Researcher: The target is the insertion element IS150 protein InsJ-like helix-turn-helix domain-containing protein from Phyllobacteriaceae.

Target sequence: MPNQKPLTLKQAAGIAGVSPDTVARWCKRYGIGKQLHTKAPWRVDPDGLAIVAAGDAAALKEYGGSNQ

Starting nanobody, numbered sequentially: QVQLQESGGGLVQAGGSLRLSCAASGSVSRFDYSGWYRQAPGKQRELLASIFSSGFTSYADSVKDRFTISRDNAKNTVYLQINSLKPEDTAVYYCNSILLLDNDDLDKYWGQGTQVTVSS

Folding the sequences together gives this model.
């Protein structure tokens, strides 16, 4: 994967056209971002964000959803 | 000041192809993200394809085998190749591009849209 800086929740929400709460839910459900602890900033992977936002089911399986 | 302008739309027969372009004007460095969307009358705008500055691309399932996003950094232009067009692809097609800012903010730019009409 090319090197990319992780996105903040605000930036990811702006890219995907959804609320920050929706992005946080995607992070928890699809593993596209990480939070060191409950109050830490989310760090969202741009590639995972694009996959989930587009609904790209095949790419999502490759990304990290293999153990569904 | 940055402006995006889509082009390449038009009327095409089913099975046909078009190449949509999204050219940026103004003094701008390379965008961090660009995406193509469409909106048909009475429907919500849908994301079709994404490209990040890294070159990573992603596609909606509905178009994945038929649409290809690409970028020419020298021309500051993003393309969407749309093949095997169907009447249900009829919509206004929009591009957007995003610059990420140091303060966890972003600048988001939209074009005006280009009409694609697919006849049967």
């Amino acid at each position: 994967m090319p090197n990319q800086k992780p996105l903040t929740l605000k930036q990811a929400a702006g890219i995907a056209g959804v609320s920050p709460d929706t992005v946080a839910r995607w992070c928890k459900r699809y593993g596209i971002g990480k939070q060191l602890h409950t109050k830490a900033p989310w760090r969202v992977d741009p590639d995972g964000l694009a996959i989930v936002a587009a609904g790209d089911a095949a790419a999502l399986k490759e990304y990290g959803g293999s153990n569904q | 000041q940055v402006q995006l302008q889509e082009s390449g739309g038009g009327l095409v027969q089913a099975g046909g192809s078009l190449r949509l372009s999204c050219a940026a004007s103004g003094s701008v460095s390379r965008f961090d993200y660009s995406g193509w969307y469409r909106q048909a009358p009475g429907k919500q705008r849908e994301l079709l394809a994404s490209i990040f500055s890294s070159g990573f691309t992603s596609y909606a399932d509905s178009v994945k085998d038929r649409f290809t996003i690409s970028r020419d950094n020298a021309k500051n232009t993003v393309y969407l190749q749309i093949n095997s067009l169907k009447p249900e692809d009829t919509a206004v097609y929009y591009c957007n591009s995003i610059l990420l800012l140091d303060n966890d903010d972003l600048d988001k730019y939209w074009g005006q849209g280009t009409q694609v009409t697919v006849s049967s």

Modeller: Every structure and outcome here is predicted, and none rests on measurement.

Researcher: What do the nanobody mutations Y33F in CDR1 and F52L in CDR2 do?

Modeller: They are predicted to stabilize the complex greatly, and this variant becomes the template. F33 keeps tyrosine's contact with target I15, so the hydroxyl looks dispensable. L52 still touches target P46 but trades Q4 and A50 for D47. Leucine may fit better there, though either mutation could be responsible.

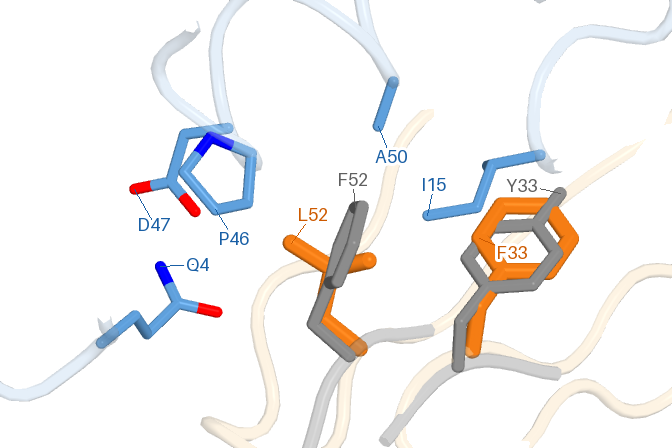
F52L and Y33F near target I15, P46 and D47, with old side chains gray, new ones orange and target residues blue. In every panel, a dashed line is a polar contact in that particular model; the text goes by what most predictions agree on, which may be fewer bonds.

Researcher: And L52F with CDR3's L101P and K108R?

Modeller: A large predicted loss. The variant has no reliable placement, so its contacts cannot be read. In the template, L101's backbone hydrogen-bonds to target Q11 and K108 to the backbone of target G14. Proline lacks a backbone NH and might disrupt the former bond.

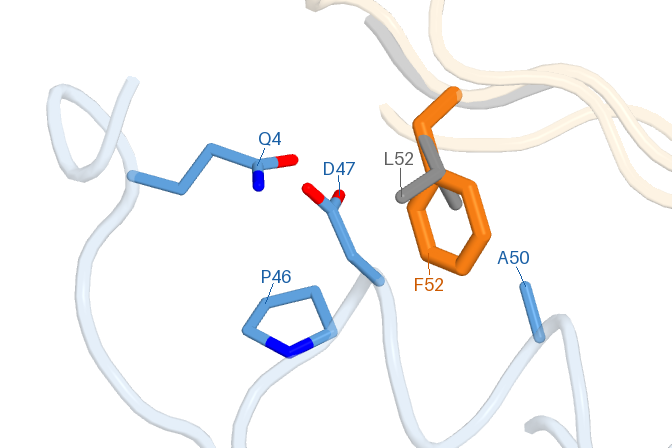
L52F superimposed on the template's pose, near target P46 and D47.

Researcher: What about S58A in CDR2, with L101Y and D105G in CDR3?

Modeller: These are predicted to boost binding, giving a new template. A58 gives up serine's hydrogen bond to the backbone of target A50 but still rests against that residue and I51, a nonpolar patch suited to alanine. Y101 retains the backbone bond to target Q11, and G105 makes one where aspartate only grazed the target.

Nearby, binder D102 gains a salt bridge to target K5, and D104 engages target T8 and K10, although binder L100 and L106 lose some packing. Glycine's flexibility may let the loop settle differently.

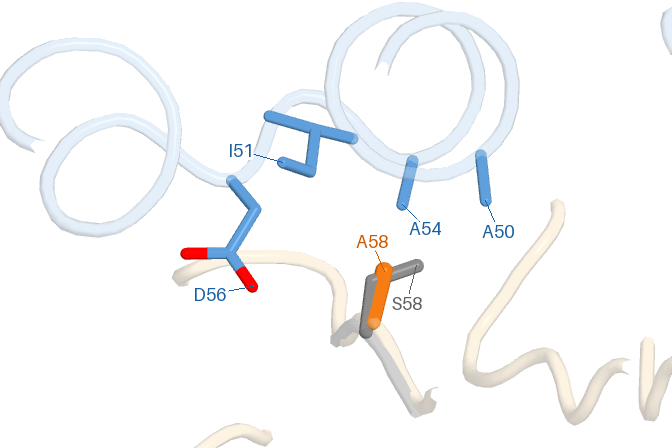
S58A beside target A50 and I51.

Researcher: How do CDR2's F56K and CDR3's G105R fare?

Modeller: They are predicted to destabilize the complex sharply. K56 forms a salt bridge with target D47 but abandons the ring's contacts with target A50 and I51. R105 loses the backbone bond to target Q11. The new charge pair seems poor compensation.

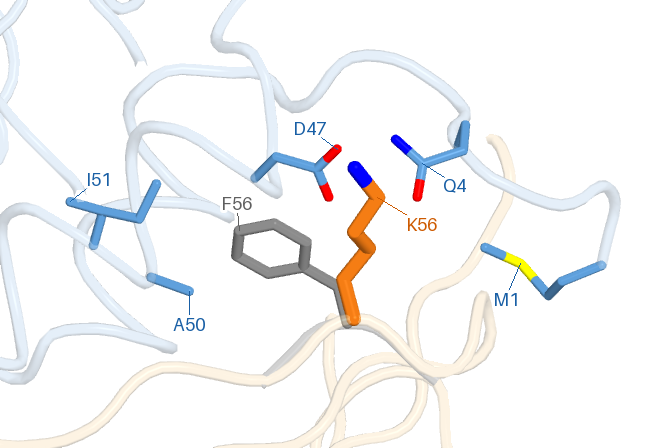
F56K near target D47, A50 and I51.

Researcher: Suppose we combine L52I, Y101L and G105H.

Modeller: That is predicted to diminish binding. I52 touches the same target residues as leucine, but both backbone bonds to target Q11 go, as does binder D102's salt bridge. Leucine at 101 made its bond earlier, which casts suspicion on the histidine.

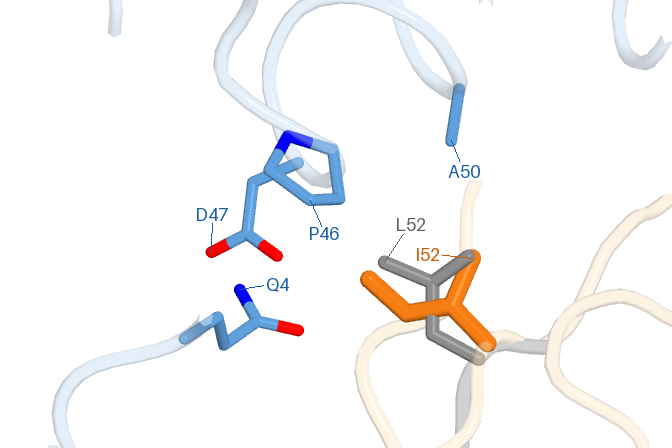
L52I beside target P46 and D47.

Researcher: What happens with L52Y and CDR3's D102S and D104N?

Modeller: The predicted loss is large, and the nanobody binds in another orientation. Y52 leaves target P46 and D47 for A50, I51, A59 and D56. S102 loses the bridge to target K5, and N104 lets go of target T8 and K10. Removing negative charge near these lysines plausibly contributes.

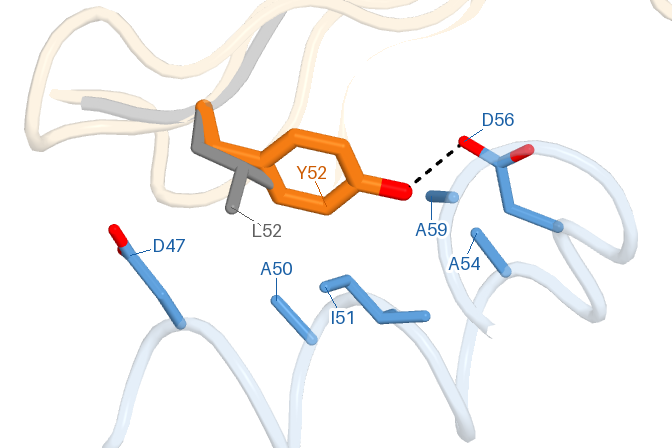
L52Y near target A50, I51 and D56, with the template superimposed on the variant's pose.

Researcher: And S50K in CDR2, with L100R and G105Y in CDR3?

Modeller: Predicted binding falls steeply and the pose shifts. Binder S50 only brushed the target, and neither K50 nor Y105 finds a lasting partner. R100 gives up leucine's packing against target Q11 and I15, and the backbone bonds to Q11 disappear. Added positive charge may suit this lysine-bearing region poorly.

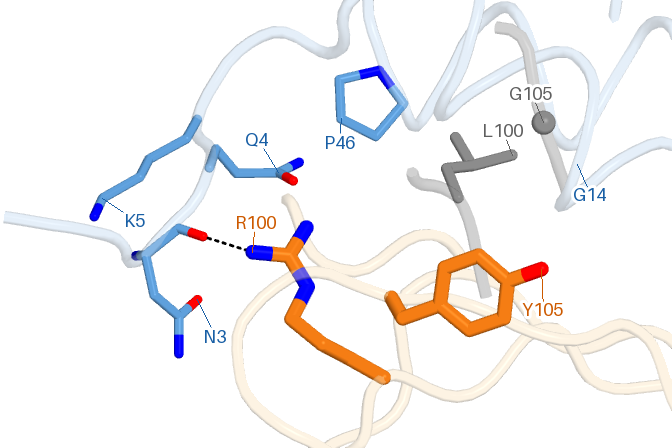
L100R and G105Y near target Q4, K5 and G14, with the template overlaid on the variant's pose.

Researcher: What of I98M, L106V and K108Y, all in CDR3?

Modeller: Together they are predicted to destabilize the complex substantially. M98 still meets target I15, while V106 moves from target G14 to Q11. Y108 touches G14 but loses lysine's hydrogen bond to its backbone. That bond may matter, but the contacts hardly explain so large a drop.

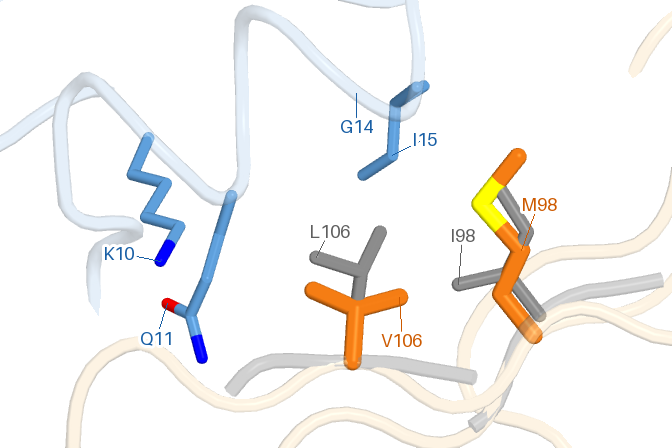
I98M and L106V near target Q11, G14 and I15.

Researcher: How about F56Y and A58V?

Modeller: A predicted loss. Y56 keeps target D47 and I51 but loses A50, while V58 adds target A54 to alanine's contacts. Both side chains grow, so they may crowd this helix face.

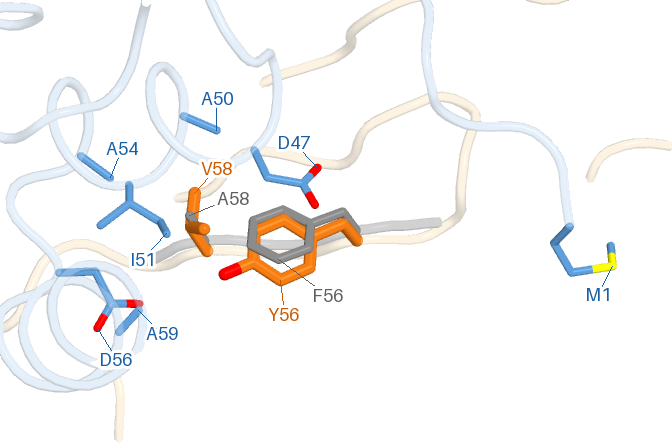
A58V and F56Y near target D47, A50, I51 and A54.

Researcher: And F56S with D104S?

Modeller: These are predicted to diminish binding greatly. S56 is too small to replace the ring's cover of target D47, A50 and I51. S104 loses the hydrogen bond to target T8 and the contact with K10. Both ends of the interface thin out.

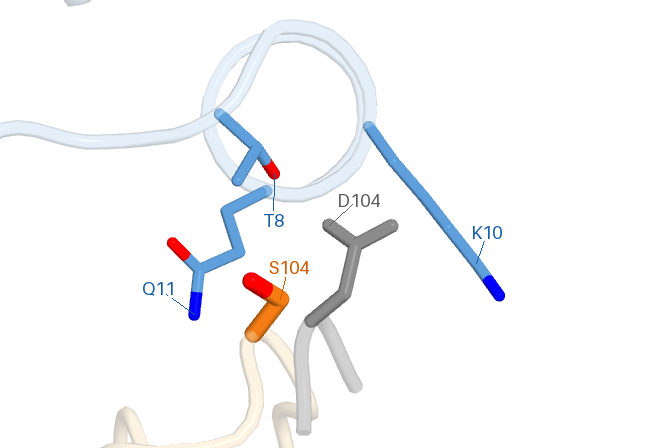
D104S near target T8, K10 and Q11.

Researcher: What does D32N in CDR1 do alongside L52F and A58S?

Modeller: The variant shows a large predicted loss and docks differently. Binder 32, previously unengaged, hydrogen-bonds to the backbone of target A16. F52 moves from target P46 and D47 to a patch including I15 and L49, and S58 swaps its packing for a bond to target D47. These new bonds apparently cannot replace the old arrangement.

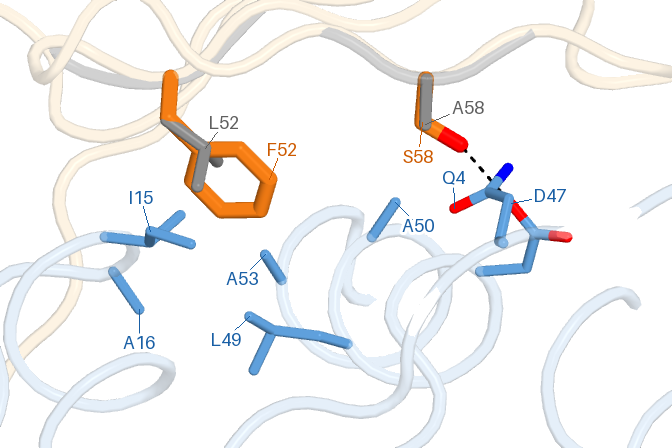
L52F and A58S near target I15, D47 and L49, with the template overlaid on the variant's pose.

Researcher: What if L52Q, F56L and D104S come together?

Modeller: They are predicted to destabilize the complex severely. Q52 adds hydrogen bonds to target D47 and the P46 backbone, but L56 loses target A50 and I51, and S104 its bond to target T8. Even a nonpolar replacement fails to match phenylalanine's reach.

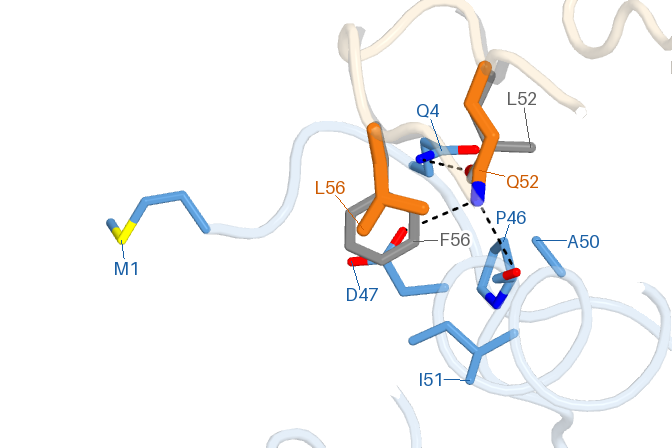
L52Q and F56L near target P46, D47, A50 and I51.

Researcher: And S54T in CDR2 with L106F?

Modeller: Predicted binding is essentially unchanged, so the template stays. T54 touches target Q4 as serine did, and F106 adds target K10 to its contact with G14. Both sites seem to tolerate extra bulk.

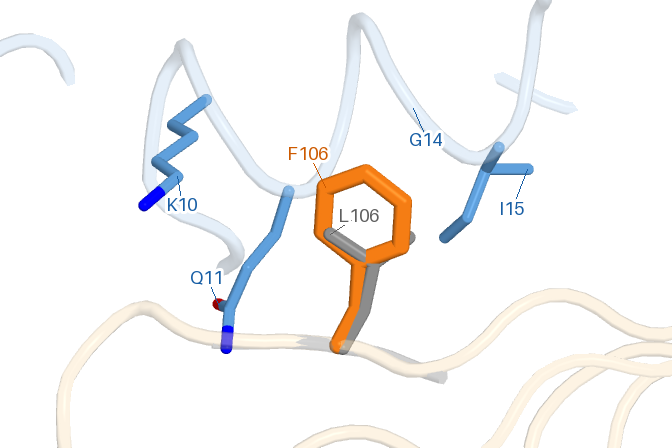
L106F near target K10 and G14.

Researcher: How do F33R, D102Y and G105R behave?

Modeller: They bring a large predicted loss and displace the nanobody. R33 leaves target I15 for salt bridges with D45 and D47. Y102 exchanges target K5 for the region around Q35 and R43, and R105 loses its bond to target Q11. Arginine probably suits the nonpolar I15 site poorly.

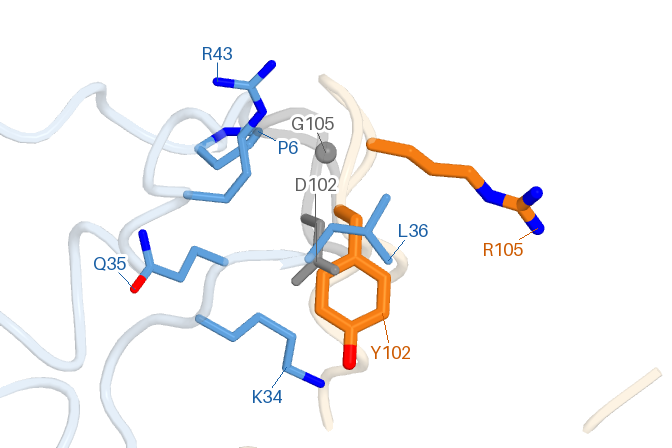
D102Y and G105R near target P6, Q35 and R43, with the template overlaid on the variant's pose.

Researcher: What about restoring starting residues with F33Y, L52F and A58S?

Modeller: That is predicted to diminish binding strongly. Y33 still touches target I15, F52 trades target D47 for I15 and A50, and S58 regains its bond to the A50 backbone but loses target I51. The template's trio evidently matters as a group, even with Y101 and G105 present.

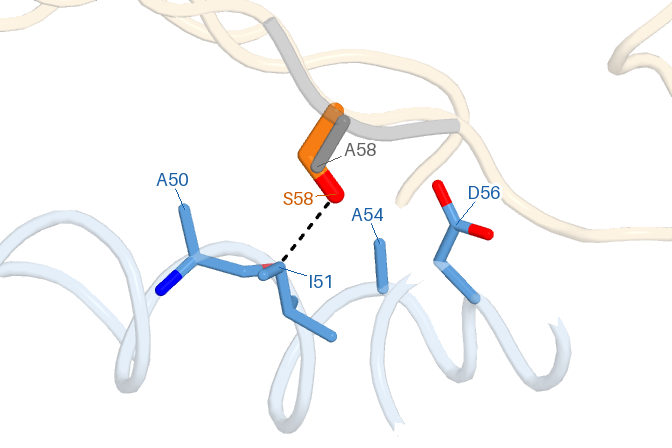
A58S beside target A50 and I51.

Researcher: And F33Y with CDR1's S34V and CDR3's Y101D?

Modeller: The predicted loss is large. Y33 leaves target I15 for A54 and D56, while binder 34 remains unengaged. D101 loses the backbone bond to target Q11, and binder D102 and D104 lose their bonds to target K5 and T8. Another aspartate may unsettle this already acidic loop.

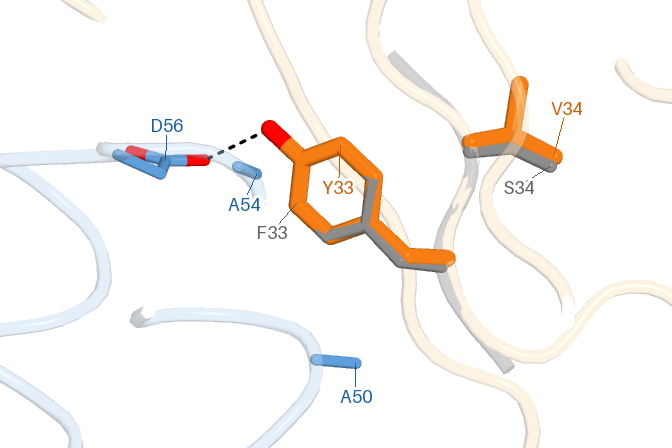
F33Y and S34V near target A54 and D56, with the template overlaid on the variant's pose.

Researcher: What do S50V and Y101F do?

Modeller: They leave predicted stability about level, and the template stands. V50 packs against target A50, which serine merely grazed, without evident benefit. F101 keeps the backbone bond to target Q11, so the hydroxyl seems unnecessary.

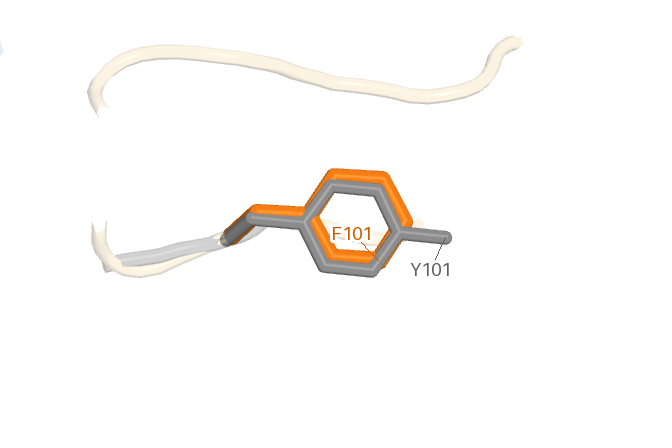
Y101F, with no target residue close enough to draw.

Researcher: Which design comes out best overall?

Modeller: The template carrying Y33F, F52L, S58A, L101Y and D105G, a large predicted gain over the start.

Its sequence: QVQLQESGGGLVQAGGSLRLSCAASGSVSRFDFSGWYRQAPGKQRELLASILSSGFTAYADSVKDRFTISRDNAKNTVYLQINSLKPEDTAVYYCNSILLYDNDGLDKYWGQGTQVTVSS

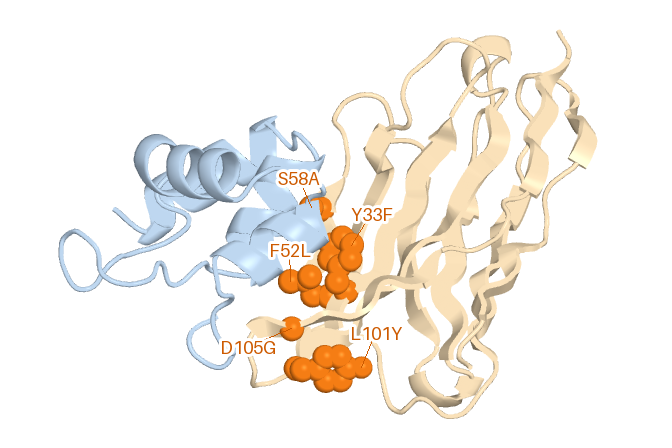
The whole complex, with the target pale blue, the binder pale orange and the changed side chains as orange spheres.

Researcher: What does this target want from a binder?

Modeller: The predictions favor nonpolar cover of its helices: binder F33, I98 and L100 on target I15, leucine at 52 against target P46 and D47, and phenylalanine at 56 with a small alanine at 58 over target A50 and I51. In the unmutated framework, L47 covers target A53 and A54, and K64 pairs with target D56.

In CDR3, they favor an aromatic residue at 101 and glycine at 105, both backbone-bonded to target Q11, aspartates at 102 and 104 facing target K5, T8 and K10, and lysine at 108 by target G14.

They disfavor bulk at binder 105, removing those aspartates, and trading nonpolar packing for new salt bridges or hydrogen bonds. Since mutations always come in groups, each single-position preference remains an inference.